Substitutions at the interface of an antibody Fv with YfiL

The target is the uncharacterized Escherichia coli protein YfiL: MMKKFIAPLLALLVSGCQIDPYTHAPTLTSTDWYDVGMEDAISGSAIKDDDAFSDSQADRGLYLKGYAEGQKKTCQTDFTYARGLSGKSFPASCNNVENASQLHEVWQKGADENASTIRLN

The starting Fv, with each chain numbered sequentially, is: VH: QVQLQESGPGLVKPSQTLSLTCSFSGFSLSTSNIAVGWIRQPSGKGLEWLAHISSSDSKSYNPSLKSRLTISKDTSKNQVSLKITSVTAADTAVYFCARMIEVSAELDSWGQGTLVTVSS VL: DIQMTQSTSSLSASVGDRVTITCRASQSIDGFLNWYQQKPGKAVKLLIYWASNLHSGVPSRFSGSGSGTDYTLTISSLQQEDFATYFCQQYYYIATTFGQGTKLEIK

Modelled complex:
């Protein structure tokens, strides 16, 4: 089974690439702005500044659509808890979603558990 | 509670610089994906976006007015300022500031507006 | 720039009526459209974002639809408090623009 947790798409890149399984890899021949937007949201990054799109409104539009889809995928209690537990910061992409307060609480629970583990070691 | 309030001079003479300040509470421009924008409305007319500034200090301006506009922020004071140079009677309007959610450009909280009249 | 046209500047209706307000973009904006309500002496209110998503606290009688260049705001059963001016906004371009507004008046 491709792991429903996650990274089966990115696992195909295991041939020694420098690619984090949860972040978009740079491509040499094209930029898929939808995928870039999705990867930014999933990685917990804020949206890119306007100058990243080289005056292409179509590229910006694709980016924002992908970003919004990535927010749906990552701004959930299970994923924010896992980020806290792994010692990562609260995802900036989830600060303005409807349930951001609940997500902060769940992330903090994971972060507190991570801190407890580190302290014992 | 998100609140925004505009302040400005009320009356400005032609050729002078119009300075506006937006003071806000209930949020901070240190929060990602948030911006504050300026919108104006001449009497009996539609809304015109002027500029916005993001938490990352990214600035965007209405292209037809860009040479006359300067937007800035003071994050520690929860203020955003707009300057409009070389004003004319065409700049007479009610000026609003509003919080923008950058992903969808939605202006989800507005001030009540401040009237600026350009007259000799 | 993308021009937003609300071809009807004023619309008369009665309480209980179904009202439709239209907005047309000069080019496809792919659903990147918001709707606002403005009443004299009150702060402007966001109603709809992303063409069809109801903003928190907005009554369910409001709905948005459309695609490409043509978008509509619908009020399914008009209430006394709905008499106001309504604006659309495109954000497909960074240089966001508004329609001229449609004033909804008591018949």
């Amino acid at each position: 089974m491709m792991k429903k947790f996650i990274a089966p798409l990115l696992a195909l890149l295991v041939s020694g690439c420098q690619i984090d399984p949860y972040t978009h890899a740079p491509t040499l021949t094209s930029t898929d702005w939808y995928d870039v937007g999705m990867e930014d949201a999933i990685s917990g990054s804020a949206i890119k500044d306007d100058d990243a799109f080289s005056d292409s409104q179509a590229d910006r539009g694709l980016y924002l659509k992908g970003y919004a889809e990535g927010q749906k995928k990552t701004c959930q209690t299970d994923f924010t808890y896992a980020r806290g537990l792994s010692g990562k910061s609260f995802p900036a992409s989830c600060n303005n979603v409807e349930n951001a307060s609940q997500l902060h609480e769940v992330w903090q629970k994971g972060a507190d558990e991570n801190a407890s583990t580190i302290r014992l070691n | 509670q998100v609140q925004l309030q505009e302040s400005g001079p009320g009356l400005v003479k032609p050729s002078q610089t119009l300075s506006l300040t937006c003071s806000f509470s209930g949020f901070s421009l240190s929060t990602s994906n948030i911006a504050v924008g300026w919108i104006r409305q001449p009497s009996g007319k539609g809304l015109e976006w002027l500029a916005h500034i993001s938490s990352s200090d990214s600035k965007s301006y209405n292209p037809s007015l860009k040479s006359r506009l300067t937007i800035s922020k003071d994050t520690s004071k929860n203020q955003v300022s707009l300057k409009i140079t070389s004003v004319t009677a065409a700049d007479t309007a009610v000026y609003f500031c509003a919080r923008m959610i950058e992903v969808s450009a939605e202006l989800d909280s507005w001030g009540q507006g401040t009237l600026v009249t350009v007259s000799s | 720039d993308i021009q937003m046209t609300q071809s009807t500047s004023s619309l008369s209706a009665s309480v209980g009526d179904r009202v439709t307000i239209t907005c047309r973009a000069s080019q496809s904006i792919d659903g990147f459209l918001n709707w606002y309500q403005q009443k004299p002496g009150k702060a402007v209110k966001l109603l709809i974002y992303w063409a069809s998503n109801l903003h928190s606290g907005v009554p369910s009688r409001f709905s948005g639809s459309g695609s490409g260049t043509d978008y509509t705001l619908t009020i399914s059963s008009l209430q006394q408090e709905d008499f106001a001016t309504y604006f659309c906004q495109q954000y497909y371009y960074i240089a966001t623009t508004f329609g001229q507004g449609t004033k909804l008046e008591i018949k």

Every structure and every judgment of binding here comes from computation rather than experiment.

Round 1 makes the substitutions VL F32→E/I94→Y. F32 lies against target G61 and K65, while I94 contacts target D50 and R60 and hydrogen-bonds to Q57 through its backbone. The variant ranks far worse than the starting design and has no reliable pose. Disturbing two nonpolar contacts at once may be too much, though their effects cannot be separated.

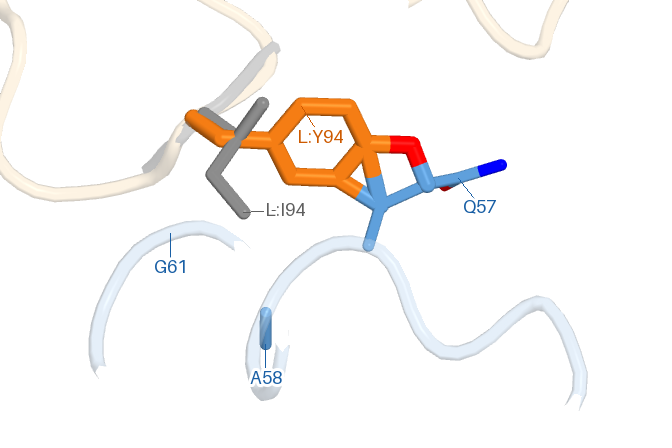
VL I94→Y near target Q57, A58 and G61, with the old binder overlaid on the new pose, the old side chain gray, the new one orange and target residues blue. Only one of the repeated predictions is pictured each time, with dashes for its possible hydrogen bonds; the description keeps to bonds found in a majority of the models.

Round 2 tries VH N33→D/D108→N. N33 rests on target A46 and I47 and hydrogen-bonds to Y67 and the I47 backbone; D108 has no consistent partner on the target. Predicted affinity falls sharply, and the binding mode becomes uncertain. Aspartate cannot donate hydrogen bonds as asparagine does, which makes position 33 the likelier culprit.

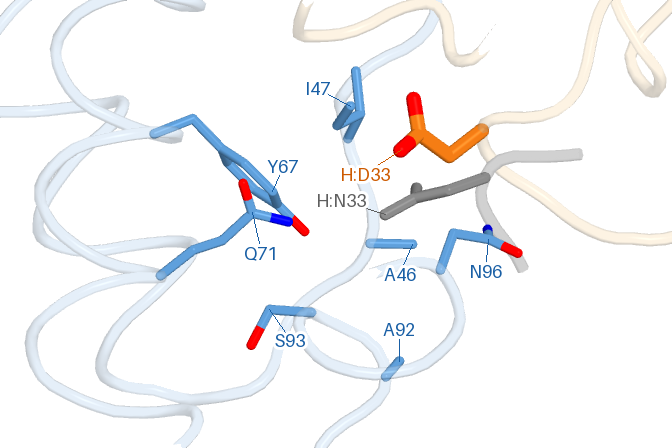
VH N33→D with target A46, I47, Y67 and N96.

In round 3 the only substitution is VH S32→M, at a serine that hydrogen-bonds to target N95 and the backbone of A92. This is expected to reduce affinity greatly. No dependable complex emerges, plausibly because methionine removes the hydroxyl and needs more room.

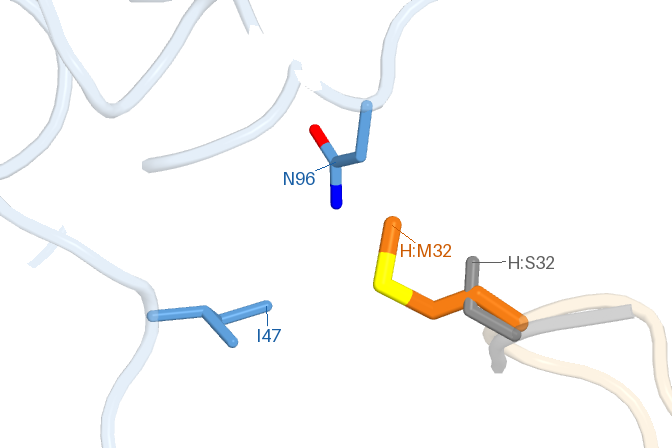
VH S32→M near target I47 and N96, with the old binder overlaid on the new pose.

Round 4 combines VH S56→R/VL W50→Q. The serine hydrogen-bonds to target D49, and the tryptophan covers target K65 and A68. The pair is far inferior by the score and cannot be placed with confidence. Glutamine may be a poor substitute for a broad ring against a helix, but the bulky arginine could also contribute.

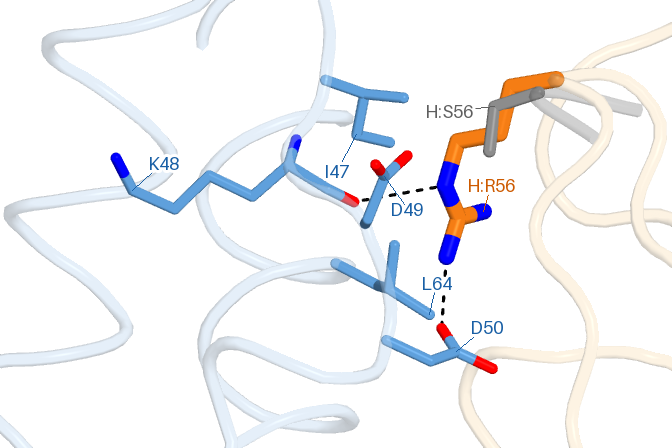
VH S56→R near target K48, D49 and D50, with the old binder overlaid on the new pose.

Round 5 introduces VL D30→I/F32→I, replacing the aspartate that forms a salt bridge with target K65 and the ring over G61 and K65. The variant ranks about the same, so the starting design stays. Both isoleucines contact target K65, I30 adds a backbone hydrogen bond to it, and I32 still reaches G61. VH gains some contacts, but VH E102 leaves target I47, and VL Y91 and Y92 lose their backbone bonds to target R60. The gains and losses appear to cancel.

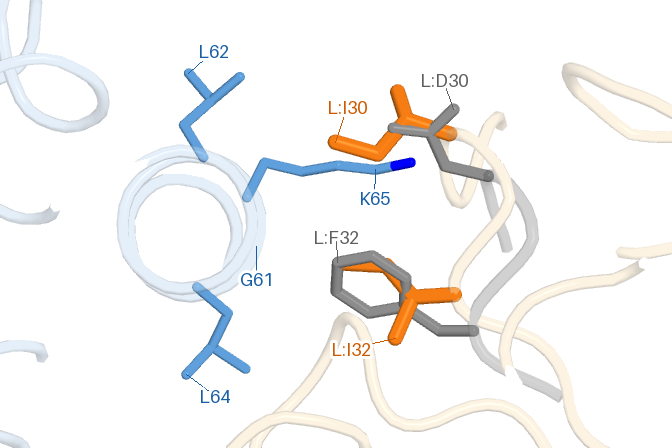
VL D30→I/F32→I with target G61, L64 and K65.

Round 6 tests VH S104→T/VL I94→A. S104 makes no persistent contact, whereas I94 sits against target D50 and R60. Predicted affinity drops steeply, leaving no trustworthy pose. Alanine may be too small to replace the isoleucine's packing, although neither this round nor the first changes I94 alone.

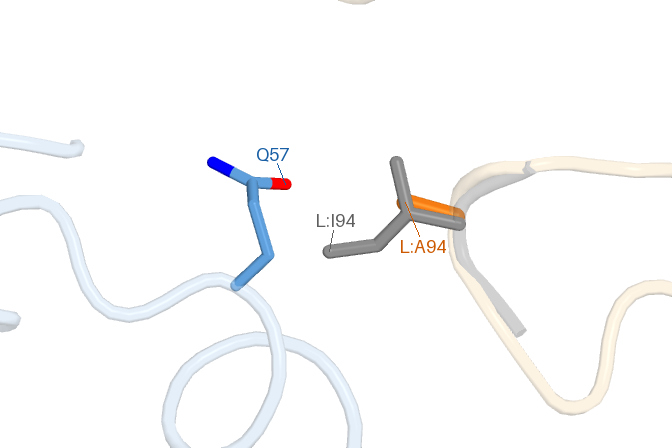
VL I94→A near target Q57, with the old binder overlaid on the new pose.

Round 7 makes VH E102→L in CDR-H3, where the glutamate leans on target I47. It ranks far better and becomes the best design so far. Leucine keeps that contact, and neighboring VH V103 now also meets target I47 and A68, though VH S60 loses its hydrogen bond to target D50. The likely gain is that an aliphatic side chain covers I47 without the cost of partly burying a charge.

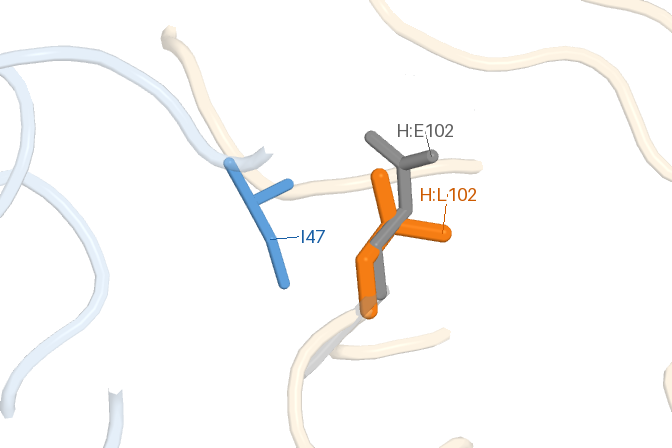
VH E102→L beside target I47.

With L102 carried forward, round 8 adds VH S60→R/VL Y93→S. S60 now only grazes target D50, and Y93 rests on target Q57. The result is far inferior by the score. There is no credible pose, so the contacts cannot explain the drop or assign it to either substitution.

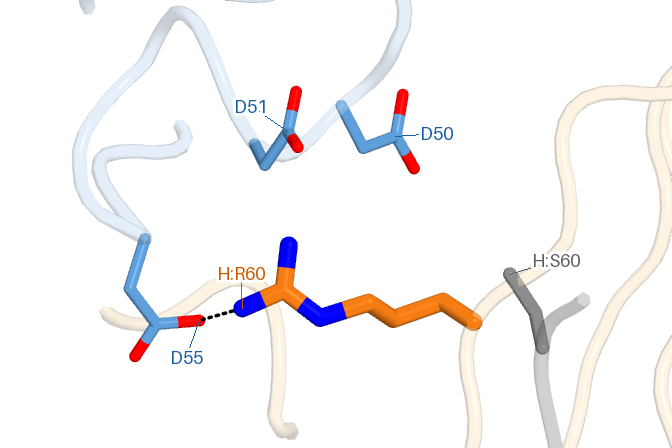
VH S60→R with target D50, D51 and D55.

Round 9 pairs VH N33→D/VL Y93→I. Here N33 hydrogen-bonds to target Y67, N96 and the I47 backbone, while Y93 contacts target Q57. Predicted affinity falls a long way, and the complex is poorly defined. Both variants carrying D33 have fared badly, which suggests that the amide matters without isolating its effect.

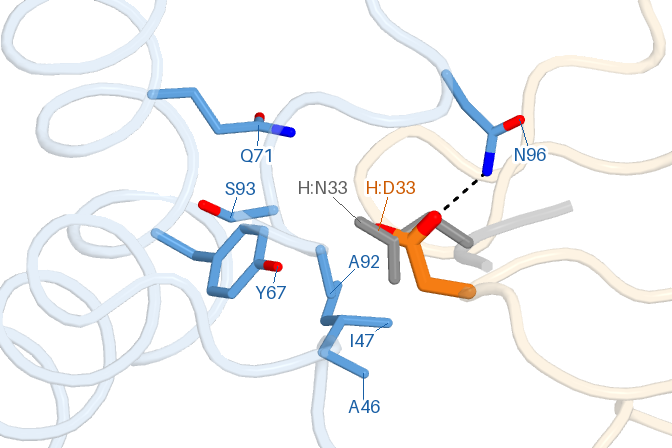
VH N33→D among target I47, Y67, Q71 and N96.

Round 10 puts an aromatic residue in place of the leucine on target I47, with VH L102→Y. The design ranks far worse and has no settled binding mode. Either the size of the ring or its polar hydroxyl could be responsible.

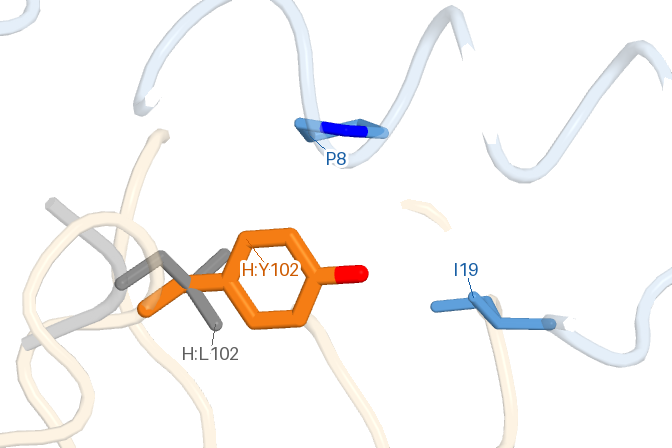
VH L102→Y with target P8 and I19, the old binder overlaid on the new pose.

Round 11 tries VH L102→F at the same contact with target I47. This too is expected to reduce affinity greatly, again without a reliable pose. The hydroxyl alone therefore cannot account for both results, and the site seems to suit a compact aliphatic group better than a rigid ring.

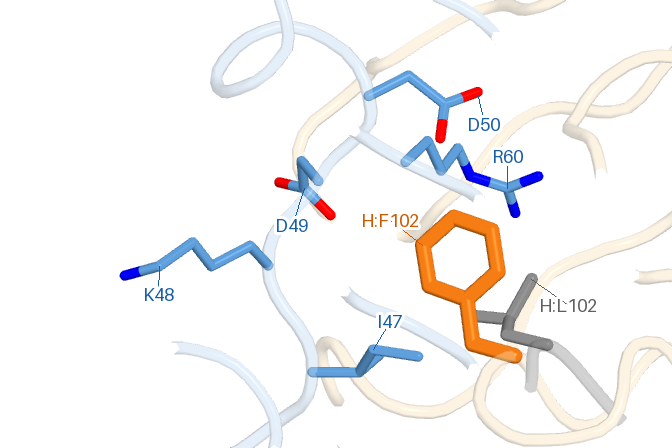
VH L102→F with target I47, D49, D50 and R60.

Round 12 makes VH S58→R/VL F32→V. S58 only brushes target D49, while F32 spans target G61, L64 and K65. The variant ranks worse. R58 forms salt bridges with target D49 and D51, but V32 scarcely reaches the helix, and VH T31, I101 and L102 lose their packing on target N95, N96 and I47, respectively. The new polar contacts apparently do not repay the lost packing.

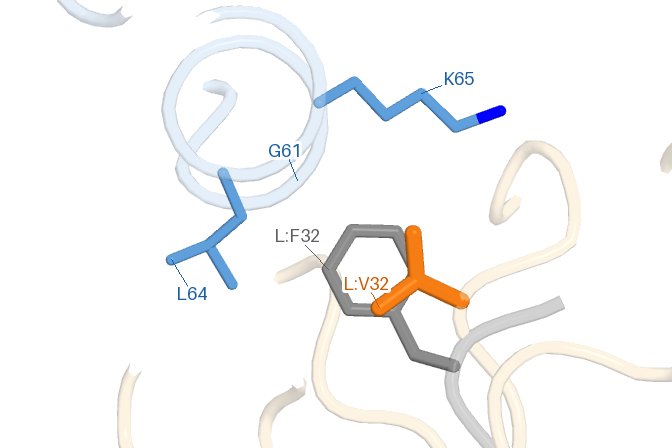
VL F32→V facing target G61, L64 and K65.

Round 13 brings VH I34→V/VL Y93→S. I34 is at the limit of contact with target N96, and Y93 lies on target Q57. Predicted affinity rises, and both substitutions enter the best design so far. V34 now sits against target N96, while S93 only skims Q57 and R60. The smaller valine may let CDR-H1 settle closer, although this round alone cannot divide the credit.

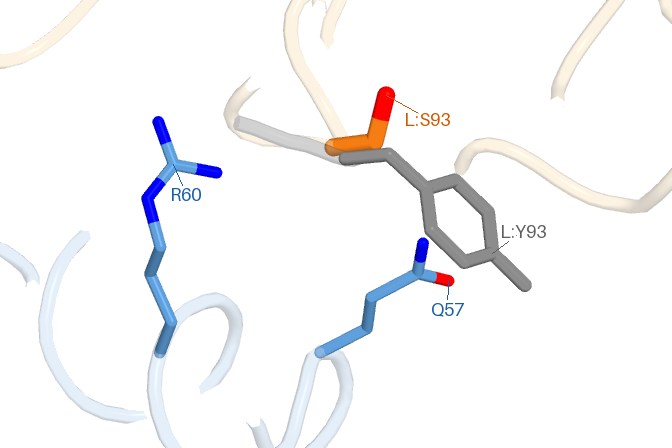
VL Y93→S beside target Q57 and R60.

Round 14 tests VL L54→K/S93→Y. L54 is marginally in touch with target E98, as S93 is with target Q57 and R60. Predicted affinity is essentially unchanged, and neither substitution is kept. Y93 regains its contact with Q57, but K54 hardly engages E98. Position 93 thus seems indifferent to serine or tyrosine, hinting that VH V34 mattered more in the previous round.

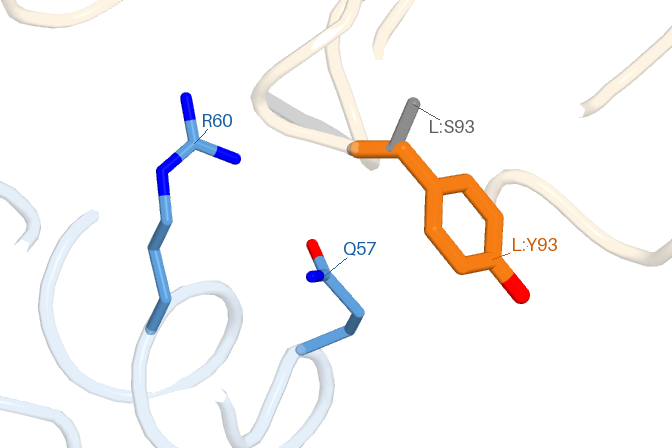
VL S93→Y beside target Q57 and R60.

Round 15 makes VL S56→K, at a residue whose backbone hydrogen-bonds to target E98. It ranks level with the best design so far and is not carried forward. The lysine lies against E98 without forming a salt bridge, so one modest contact probably just replaces another.

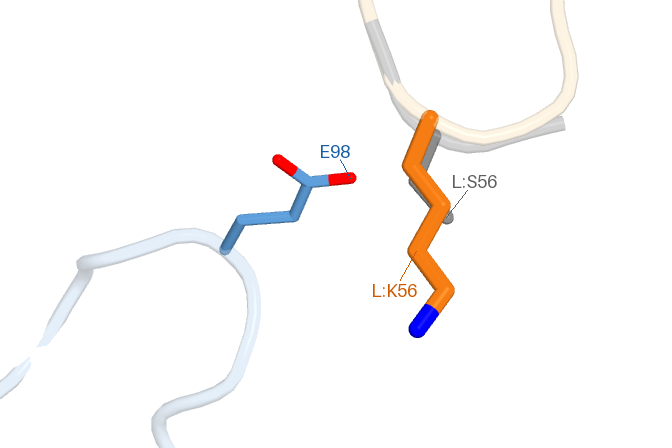
VL S56→K next to target E98.

Round 16 tries VH S32→I, at the serine bonded to target N95 and the A92 backbone. The variant is inferior by the score. Isoleucine contacts target A46 and A92 and bonds to N96 through its backbone, but the serine's hydrogen bonds are gone and VH L102 comes away from target I47. Together with the methionine result, this argues for a small polar side chain here.

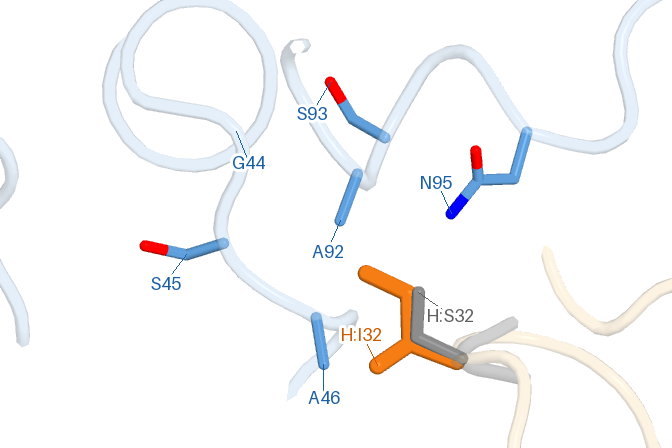
VH S32→I with target A46, A92 and N95.

Round 17 combines VH D108→N/VL H55→K. D108 has no stable contact with the target, and H55 hydrogen-bonds to target E98. The pair is expected to enhance affinity slightly, and both are kept. K55 forms a salt bridge with E98, while N108 still finds no steady partner. The charge pair is a plausible source of the gain, though an indirect effect of N108 is possible. Its acceptance here also points further toward VH D33 as the problem in round 2.

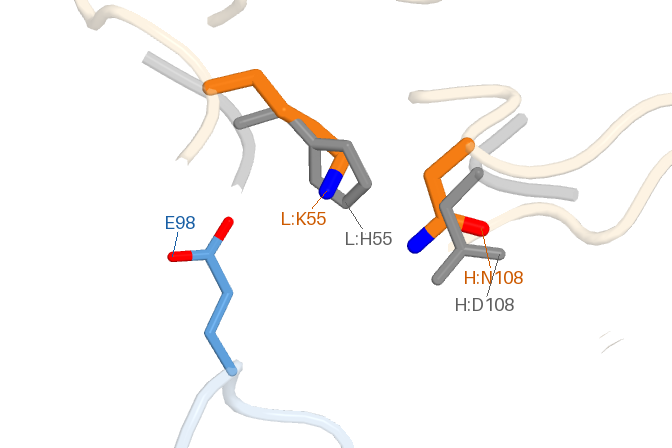
VH D108→N/VL H55→K with target E98.

Round 18 introduces VH S60→R/VL Y91→F. S60 makes only glancing contact with target D50, and Y91 hydrogen-bonds to target R60 through its backbone. The variant ranks slightly better and becomes the best design so far. The new arginine forms salt bridges with target D49, D50 and D51, F91 keeps the backbone bond, and VH S58 takes over from VH S56 in bonding to D49. Matching this acidic patch probably helps, though the arginine is not tested alone. Both substitutions from round 8 are now present, so their effect seems to depend on the surrounding sequence, in a way the contacts do not explain.

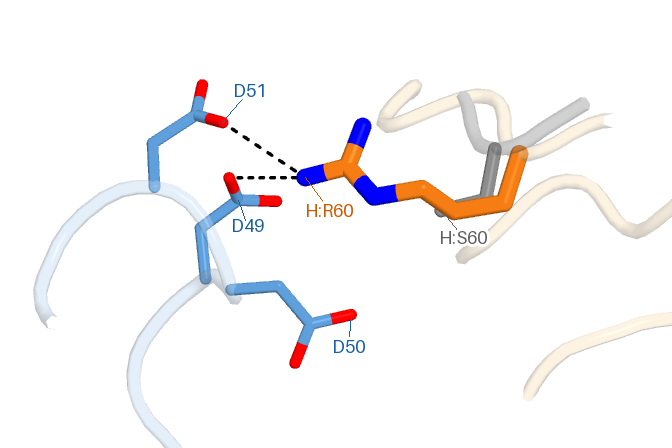
VH S60→R with target D49, D50 and D51.

Round 19 makes VH N33→Y/VL F32→T. N33 hydrogen-bonds to target Y67 and the I47 backbone, and F32 covers target G61, L64 and K65. Predicted affinity falls sharply, with no convincing pose, and the pair is dropped. Tyrosine may crowd the asparagine's site while threonine leaves the helix poorly covered.

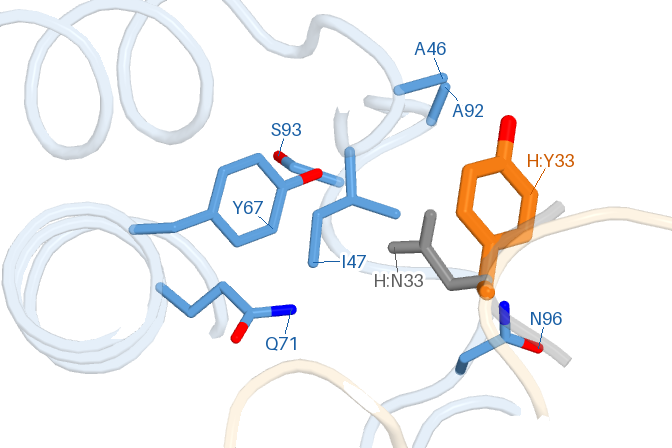
VH N33→Y among target A46, I47, Y67 and N96.

The best design overall comes from round 18 and ranks far better than the start. It carries VH I34→V/S60→R/E102→L/D108→N and VL H55→K/Y91→F/Y93→S, and its interface is predicted with confidence. Its sequence is: VH: QVQLQESGPGLVKPSQTLSLTCSFSGFSLSTSNVAVGWIRQPSGKGLEWLAHISSSDSKRYNPSLKSRLTISKDTSKNQVSLKITSVTAADTAVYFCARMILVSAELNSWGQGTLVTVSS VL: DIQMTQSTSSLSASVGDRVTITCRASQSIDGFLNWYQQKPGKAVKLLIYWASNLKSGVPSRFSGSGSGTDYTLTISSLQQEDFATYFCQQFYSIATTFGQGTKLEIK

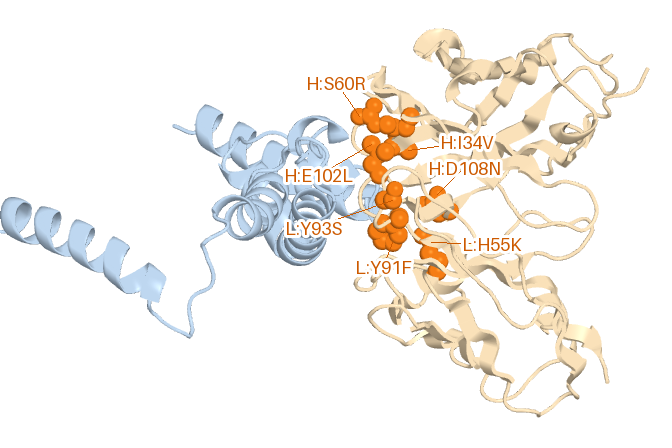
The whole final complex, with the target pale blue, the binder pale orange and side chains that differ from the start as orange spheres.

The predictions favor, above all, aliphatic cover for target I47. Leucine at VH 102, beside V103, gives the only large gain and does much better than glutamate or either aromatic residue tried. In CDR-H1 they favor small hydrogen-bonding side chains, with VH S32 facing target A92 and N95, and VH N33 facing Y67 and the I47 backbone. The target helix from G61 to A68 appears to want substantial nonpolar groups at VL 32 and 50, here phenylalanine and tryptophan, although isoleucine at 32 is tolerated alongside I30. VL I94 is best left against target D50 and R60.

Positive charge accompanies smaller predicted gains where it forms salt bridges without costing packing, as VL K55 does with target E98 and VH R60 with target D49 to D51. Simply putting a lysine near E98 brings no evident benefit. The changes to avoid, by these predictions, are rings at VH 102, larger hydrophobic residues at VH 32 and, on the weaker evidence of paired substitutions, replacing VH N33, VL W50 or VL I94, or putting a small or acidic residue at VL 32.